# Fitting a minibinder to a DUF3291 protein

Let's begin with a tyrosine. It sat on a helix of our target, a DUF3291 domain-containing protein, among phenylalanines, valines and a scattering of charged and polar side chains. Facing that surface was a minibinder of 69 residues.

Here is the target: MEYHLAQANIALFKAPLTDPVMKEFVDFLEPVNRFAEESKGFIWRLKDEQGRSASYIESPFKDDMMAVNISVREDLPSFKDFVYGSVHSYFLRNKKKWFDLKGTSLFVLWWLPKGELPTLEMAKEKLDALEANGASPSAFTLREFFDPTGKKIDV

And here is the starting binder: GLTEKDKEVISKLNEILEEFKEYVANPERPDETFLELMRRALDVMKEYGNDEHTKYFLAFFKKVSELFQ

In silico complex, binder last:
Amino acid sequence: MEYHLAQANIALFKAPLTDPVMKEFVDFLEPVNRFAEESKGFIWRLKDEQGRSASYIESPFKDDMMAVNISVREDLPSFKDFVYGSVHSYFLRNKKKWFDLKGTSLFVLWWLPKGELPTLEMAKEKLDALEANGASPSAFTLREFFDPTGKKIDV
Amino acid sequence: GLTEKDKEVISKLNEILEEFKEYVANPERPDETFLELMRRALDVMKEYGNDEHTKYFLAFFKKVSELFQ
């Protein structure tokens, strides 16, 4: 069976997206998402149909200041190329400017069977499992990474 | 043929790329300089970016990432 690499993360915005402190972040959302969609190995990302309430209402996450990101890429090299790339690094180095950093384990990876797409509920389940049980073959991180056969490997 | 807009985008990105090469060669590598260079590049992408120009930005950001390898 072939698998793709799914990723989810949550972050709490420091202020509402309408606040001037968030203007730079908001201005770059569209161009950065376009860059991400054109990157090698990209398959899919959760799209907010520009604030569709139905997606929000069905969300298992309860905080409207909570940014939820879900994406699917072909493999680990594609994911690493993106996450360690210059564009993502810019936002990572600026995270204190736009996000209120809380807790641990706000980030999870898992292998998704080819042809499937993740859901908000699946992402929440993966994050909850990681928090409750730590990294495992079913929900893991770059620090503790598992291949599609469930073997822990160094990445 | 390249349009005048294409030439302008390429020129701006090449200038920023040369500054990134200098940045990587600087043993101090101050975060402020990285953020300024990236902000300038993202501003070019925001101002001039469209479907026809995406290839220039993809090539540029890939080249920048390779400098750090």
């Amino acid at each position: 069976m072939e698998y793709h690499l799914a990723q989810a993360n949550i972050a709490l915005f420091k202020a509402p997206l309408t606040d001037p402190v968030m203007k730079e972040f908001v201005d770059f959302l569209e161009p950065v998402n376009r860059f991400a969609e054109e990157s090698k190995g990209f398959i899919w990302r959760l799209k907010d149909e520009q604030g569709r309430s139905a997606s929000y209402i069905e969300s298992p996450f309860k905080d409207d200041m909570m940014a939820v990101n879900i994406s699917v890429r072909e493999d680990l090299p594609s994911f690493k190329d993106f996450v360690y790339g210059s564009v993502h690094s810019y936002f990572l180095r600026n995270k204190k400017k736009w996000f209120d950093l809380k807790g641990t384990s706000l980030f999870v990876l898992w292998w998704l069977p080819k042809g499937e797409l993740p859901t908000l509920e699946m992402a929440k389940e993966k994050l909850d499992a990681l928090e409750a049980n730590g990294a495992s073959p079913s929900a893991f991180t770059l620090r503790e990474f598992f291949d599609p056969t469930g073997k822990k490997i160094d990445v | 043929g390249l349009t005048e807009k294409d030439k302008e985008v390429i020129s701006k990105l090449n200038e920023i790329l040369e500054e990134f090469k200098e940045y990587v060669a600087n043993p101090e590598r101050p975060d402020e300089t990285f953020l300024e260079l990236m902000r300038r590049a993202l501003d070019v992408m925001k101002e001039y970016g469209n479907d026809e120009h995406t290839k220039y930005f993809l090539a540029f950001f890939k080249k920048v990432s390779e400098l750090f390898q």

The tyrosine was the target's Y90. The binder's second helix lay against it, while the third helix reached the target's F35 and S86. Every structure and binding change I'll describe was computed, and none was observed in an experiment. Each round edited the running best, which at first was the starting binder.

## Round 1: M45G

In the M45G variant, the predicted interaction with the target was weakened. On binder helix 2, M45 had rested against the target's P31 and F35. Glycine removed that side chain, but the variant could not be placed reliably, so the cause stayed uncertain. The edit was dropped.

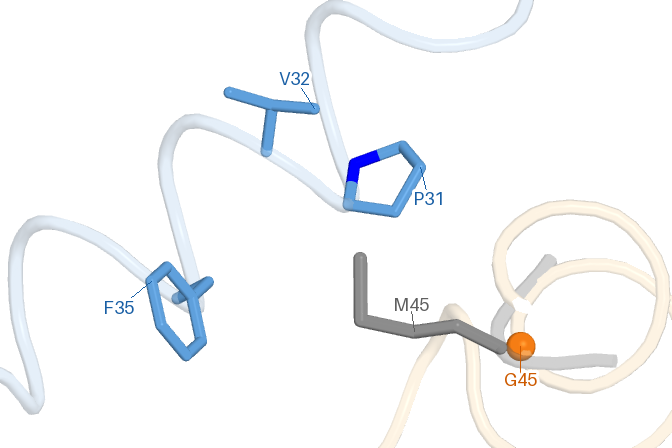
M45G is overlaid on the earlier pose, with the old side chain in gray, the new residue in orange, and target P31, V32 and F35 in blue. Dashes in these pictures mark polar contacts in a single prediction; some don't hold up in repeat predictions, and the text doesn't count them.

## Round 2: Y23Q

Y23Q yielded a binder expected to grip the target less firmly than the running best. Y23, on binder helix 1, had only grazed target R93, and the variant had no dependable pose, so the contacts explained little. Tyrosine stayed.

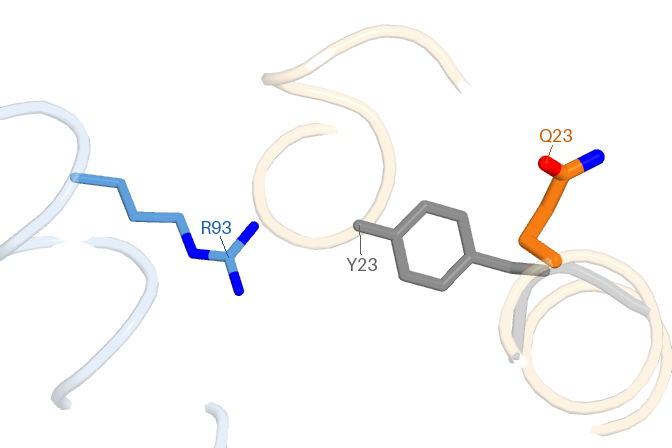
Y23Q is superimposed on the earlier pose near target R93.

## Round 3: R39H/L42E

Per the model, R39H/L42E probably lowered affinity, and it was set aside. On binder helix 2, R39 had formed a salt bridge with target E24, and L42 had nestled against target F28 and Y90. The new arrangement was uncertain. A carboxylate among aromatic rings could have been costly, but so could losing the bridge.

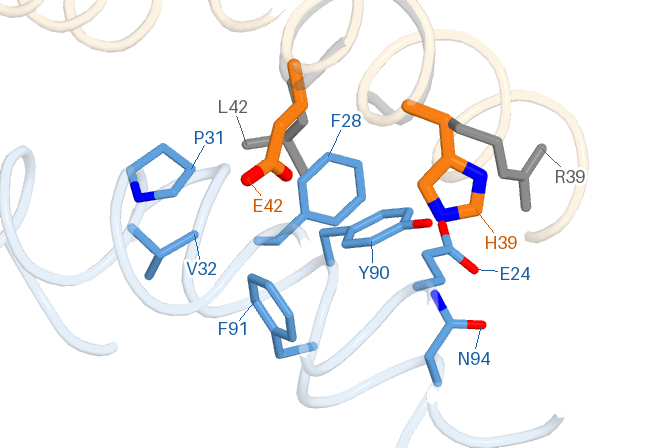
R39H/L42E is laid onto the earlier pose, with target residues including E24, F28 and Y90.

## Round 4: R39W/M45L

R39W/M45L, placed in the running best, seemed unfavorable to predicted binding. Tryptophan could not reproduce the charge pairing with target E24, and leucine put a branched shape where methionine had met target P31 and F35. Without a trustworthy pose, we can't say which mattered. Neither edit was kept.

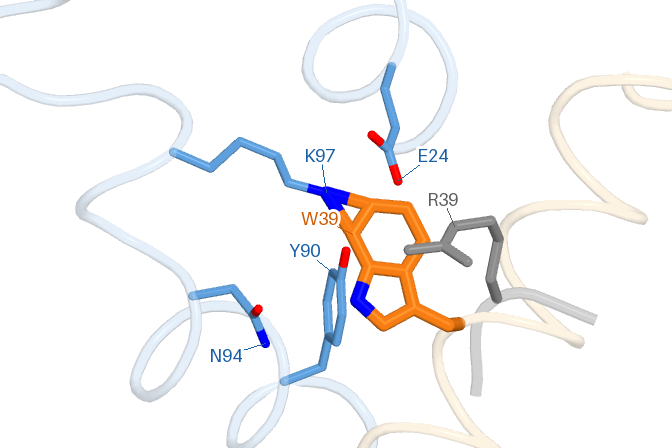
R39W appears with target E24, Y90, N94 and K97.

## Round 5: M38I/S65L

In the M38I/S65L variant, the computed interaction was weakened, leaving the starting binder in place. Binder M38, on helix 2, had touched target S86, V87 and Y90, while S65, on helix 3, had hydrogen-bonded to the S86 backbone. Isoleucine had less reach and leucine had no hydroxyl. Either might have hurt, though the pose was unresolved.

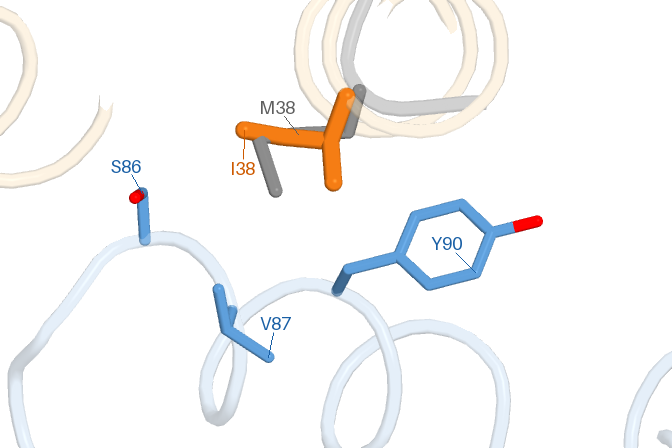
M38I is overlaid on the earlier pose beside target S86, V87 and Y90.

## Round 6: D43Y

D43Y yielded a binder predicted to grip far more firmly, and it became the running best. Aspartate, on binder helix 2, had scarcely reached target F28, whereas tyrosine lay against both F28 and E24. Plausibly, the edit covered aromatic surface while removing a negative charge near the target's acidic E24 and D27. Other contacts shifted too: binder M45 reached target V32, and binder K46 met target P31 but lost its salt bridge to D27.

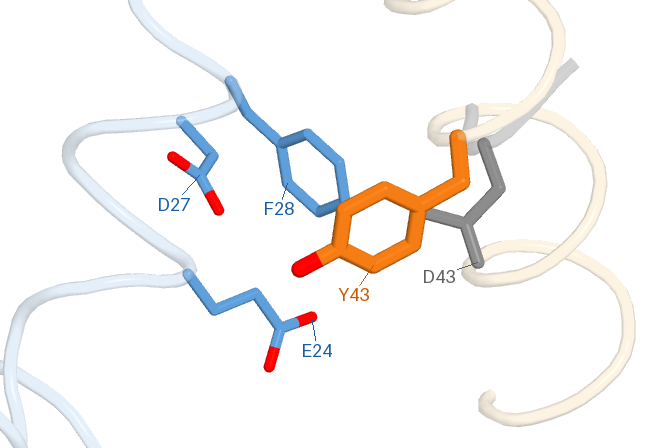
D43Y is shown with target E24, D27 and F28.

## Round 7: S65D

Per the model, S65D probably boosted affinity, so it was carried forward. Aspartate kept serine's hydrogen bond to the backbone of target S86, added one to its side chain, and touched target G85. That fuller polar pairing apparently outweighed losses elsewhere, including binder F61's backbone hydrogen bond to S86.

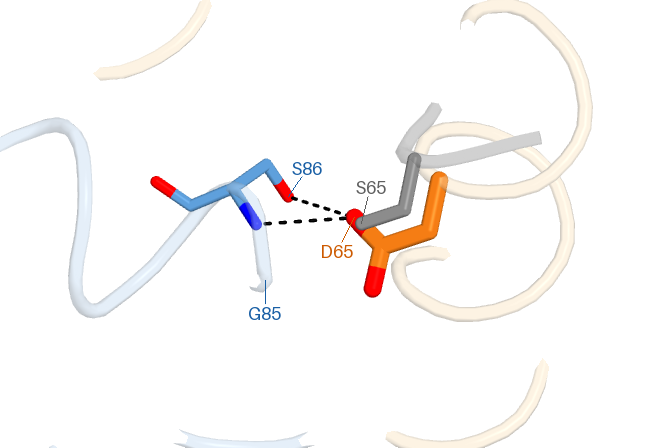
S65D appears beside target G85 and S86.

## Round 8: D51K/F68L

D51K/F68L seemed favorable to modelled binding, and both helix 3 edits joined the running best. Binder position 51 only brushed target R34, before and after, and L68 made a glancing contact with target S86 where phenylalanine had no steady partner. Those contacts hardly explained the gain, though lysine may have suited the negative charge of target E38.

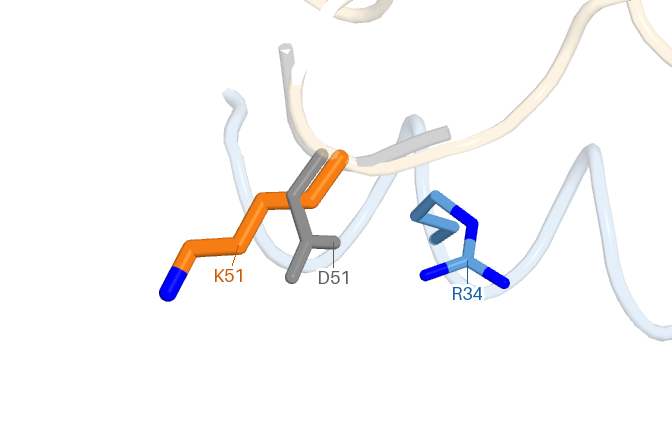
D51K is shown with target R34.

## Round 9: Y43F/M45A

In the Y43F/M45A variant, the predicted interaction was weakened, and the pair was dropped. Lacking a hydroxyl, binder F43 lost the hydrogen bond that tyrosine had by then made to target D27, and it only skimmed F28. Binder A45 still touched target F35 but gave up P31 and V32. Either loss could have been responsible.

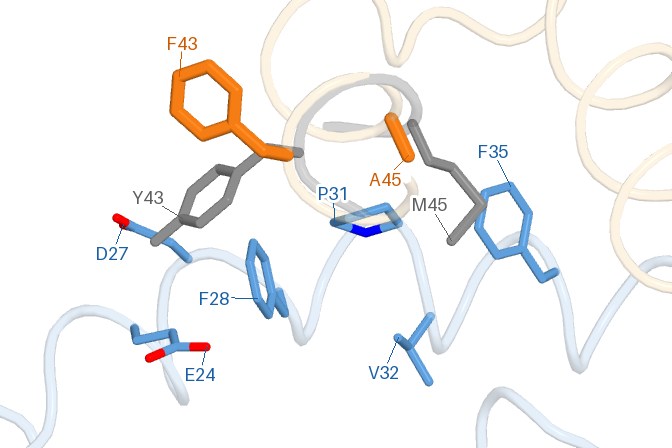
Y43F/M45A appears with target E24, D27, F28, P31, V32 and F35.

## Round 10: L58F/L68F

L58F/L68F yielded a binder computed to hold the target less firmly than the running best. On binder helix 3, F58 kept leucine's contacts with target F35 and E38 and added S39, while position 68 lost its light touch on target S86. The contacts offered no clear reason for the decline. Both leucines stayed.

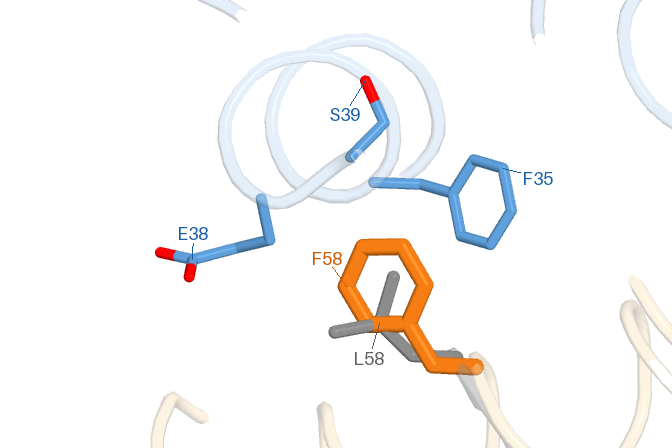
L58F is shown against target F35, E38 and S39.

## Round 11: F34W/Y43I

Per the model, F34W/Y43I probably left affinity about the same, and the running best stood. On binder helix 2, F34 had met target S86 and R93, whereas tryptophan covered S89, Y90 and R93. Binder I43 retained target F28 but lost E24 and D27. A gain and a loss may have cancelled, although neither edit was tested alone.

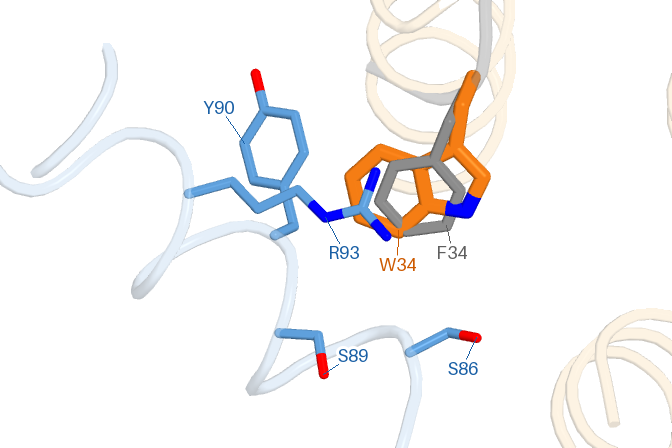
F34W appears with target S86, S89, Y90 and R93.

## Round 12: M38H/M45Q

M38H/M45Q seemed strongly unfavorable to predicted binding and was discarded. Binder H38 hydrogen-bonded to target S86 but lost V87, and binder Q45 kept target P31 but lost V32 and F35. Binder Y43 also lost packing against target E24 and D27. My reading is that the new hydrogen bonds could not repay the lost nonpolar contact.

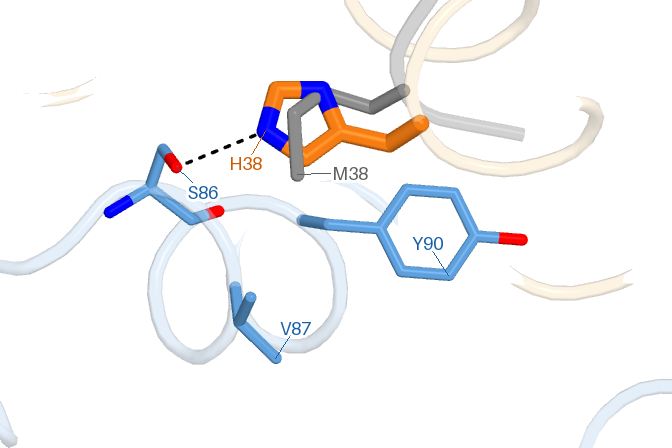
M38H is shown with target S86, V87 and Y90.

## Round 13: F34P/F57I

In the F34P/F57I variant, the modelled interaction was greatly weakened, and neither edit was retained. Binder position 34 lost its hold on target S86 and R93, and binder D31's salt bridge to R93 vanished too. Proline may have distorted helix 2. On helix 3, position 57 grazed target F35 either way, though we can't rule out a contribution from it.

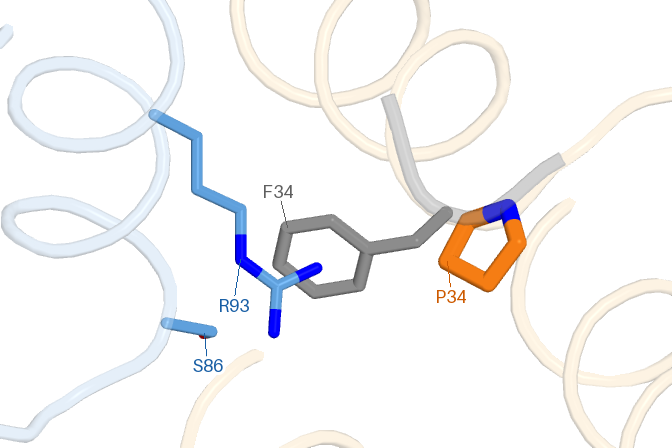
F34P appears with target S86 and R93.

## Round 14: F34W/M45G

F34W/M45G yielded a binder predicted to grip more firmly, and it became the running best. Binder W34 kept target S86 and R93 while spreading onto S89 and Y90. Binder G45 gave up methionine's packing and made a backbone hydrogen bond to target R34, as binder G49 lost its own. Meanwhile, binder T54 and F57 settled against target F35.

Remember that M45G alone had fared worse in the starting binder. Tryptophan may have paid for it here, or the intervening edits may have changed what that position needed.

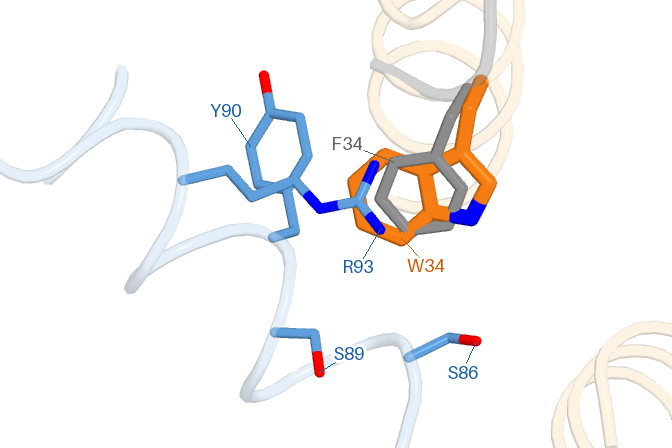
F34W is shown beside target S86, S89, Y90 and R93.

## Round 15: F61L

Per the model, F61L probably lowered affinity sharply, so phenylalanine stayed. On binder helix 3, F61 had spanned target F35 and V87, but leucine reached only V87. New contacts from binder L42 and T54 did not compensate. Because this edit came alone, it suggested that the ring's reach to F35 mattered.

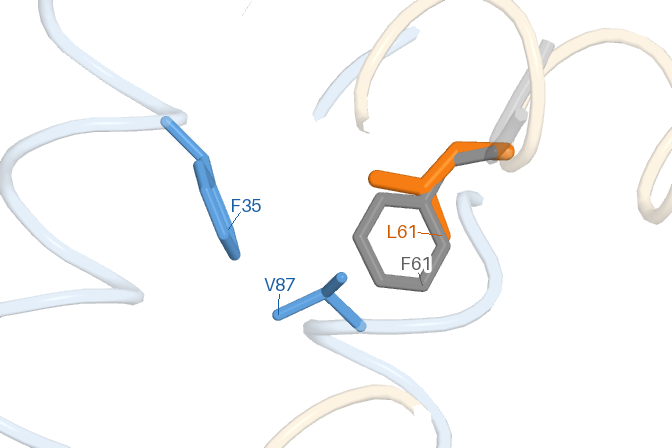
F61L appears with target F35 and V87.

## Round 16: L42V/Y43R

L42V/Y43R seemed highly unfavorable to computed binding and was not kept. Binder L42 had leaned on target F28 and Y90, and binder Y43 had covered F28 while hydrogen-bonding to target D27. Valine may have been too short, or arginine a poor substitute for the ring, but no reliable pose emerged to tell us.

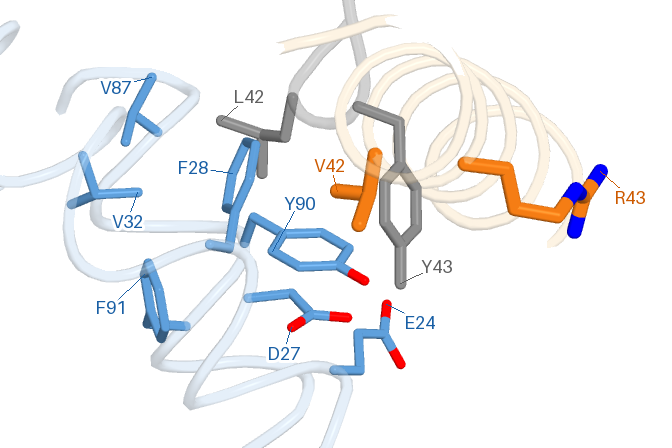
L42V/Y43R is laid onto the earlier pose, with target residues including D27, F28 and Y90.

## What the predictions favored

The best design overall came from round 14. It carried F34W/D43Y/M45G/D51K/S65D/F68L and was predicted to bind far better than the start, with a confidently modelled interface.

Here is its sequence: GLTEKDKEVISKLNEILEEFKEYVANPERPDETWLELMRRALYVGKEYGNKEHTKYFLAFFKKVDELLQ

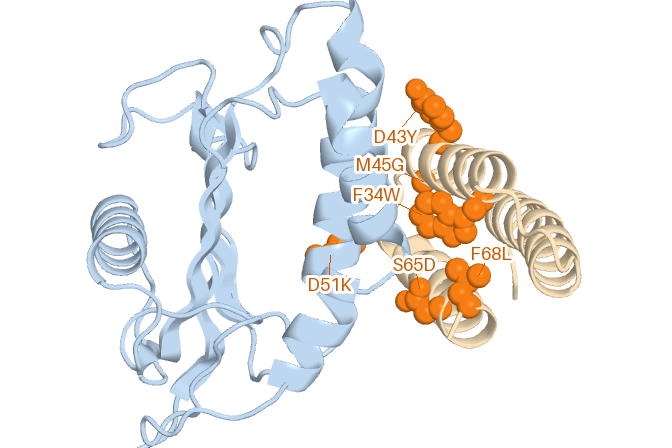
The whole final complex shows the target in pale blue and the binder in pale orange, with side chains that differ from the start as orange spheres.

So what did this target want? The predictions favored a nonpolar center, with binder M38 and L42 against the target's F28, V87 and Y90, binder L58 on target F35, and an aromatic F61 bridging F35 and V87.

Around that center, single edits supported tyrosine at binder position 43, offering a ring to target F28 and a hydroxyl to D27, and aspartate at 65, accepting hydrogen bonds from target S86. The binder's broad W34, along with G45, K51 and L68, earned support only in pairs. In the final model, binder D31, R39, K46 and K51 formed salt bridges with target R93, E24, D27 and E38, respectively.

As for what to avoid, the predictions went against shrinking binder F61 to leucine, and against trading Y23 for glutamine despite its faint contact. They also disfavored combinations that put polar or beta-branched residues at binder positions 38 or 42, or proline at 34. Overall, they favored keeping the target's nonpolar surface covered and matching its polar groups around the rim.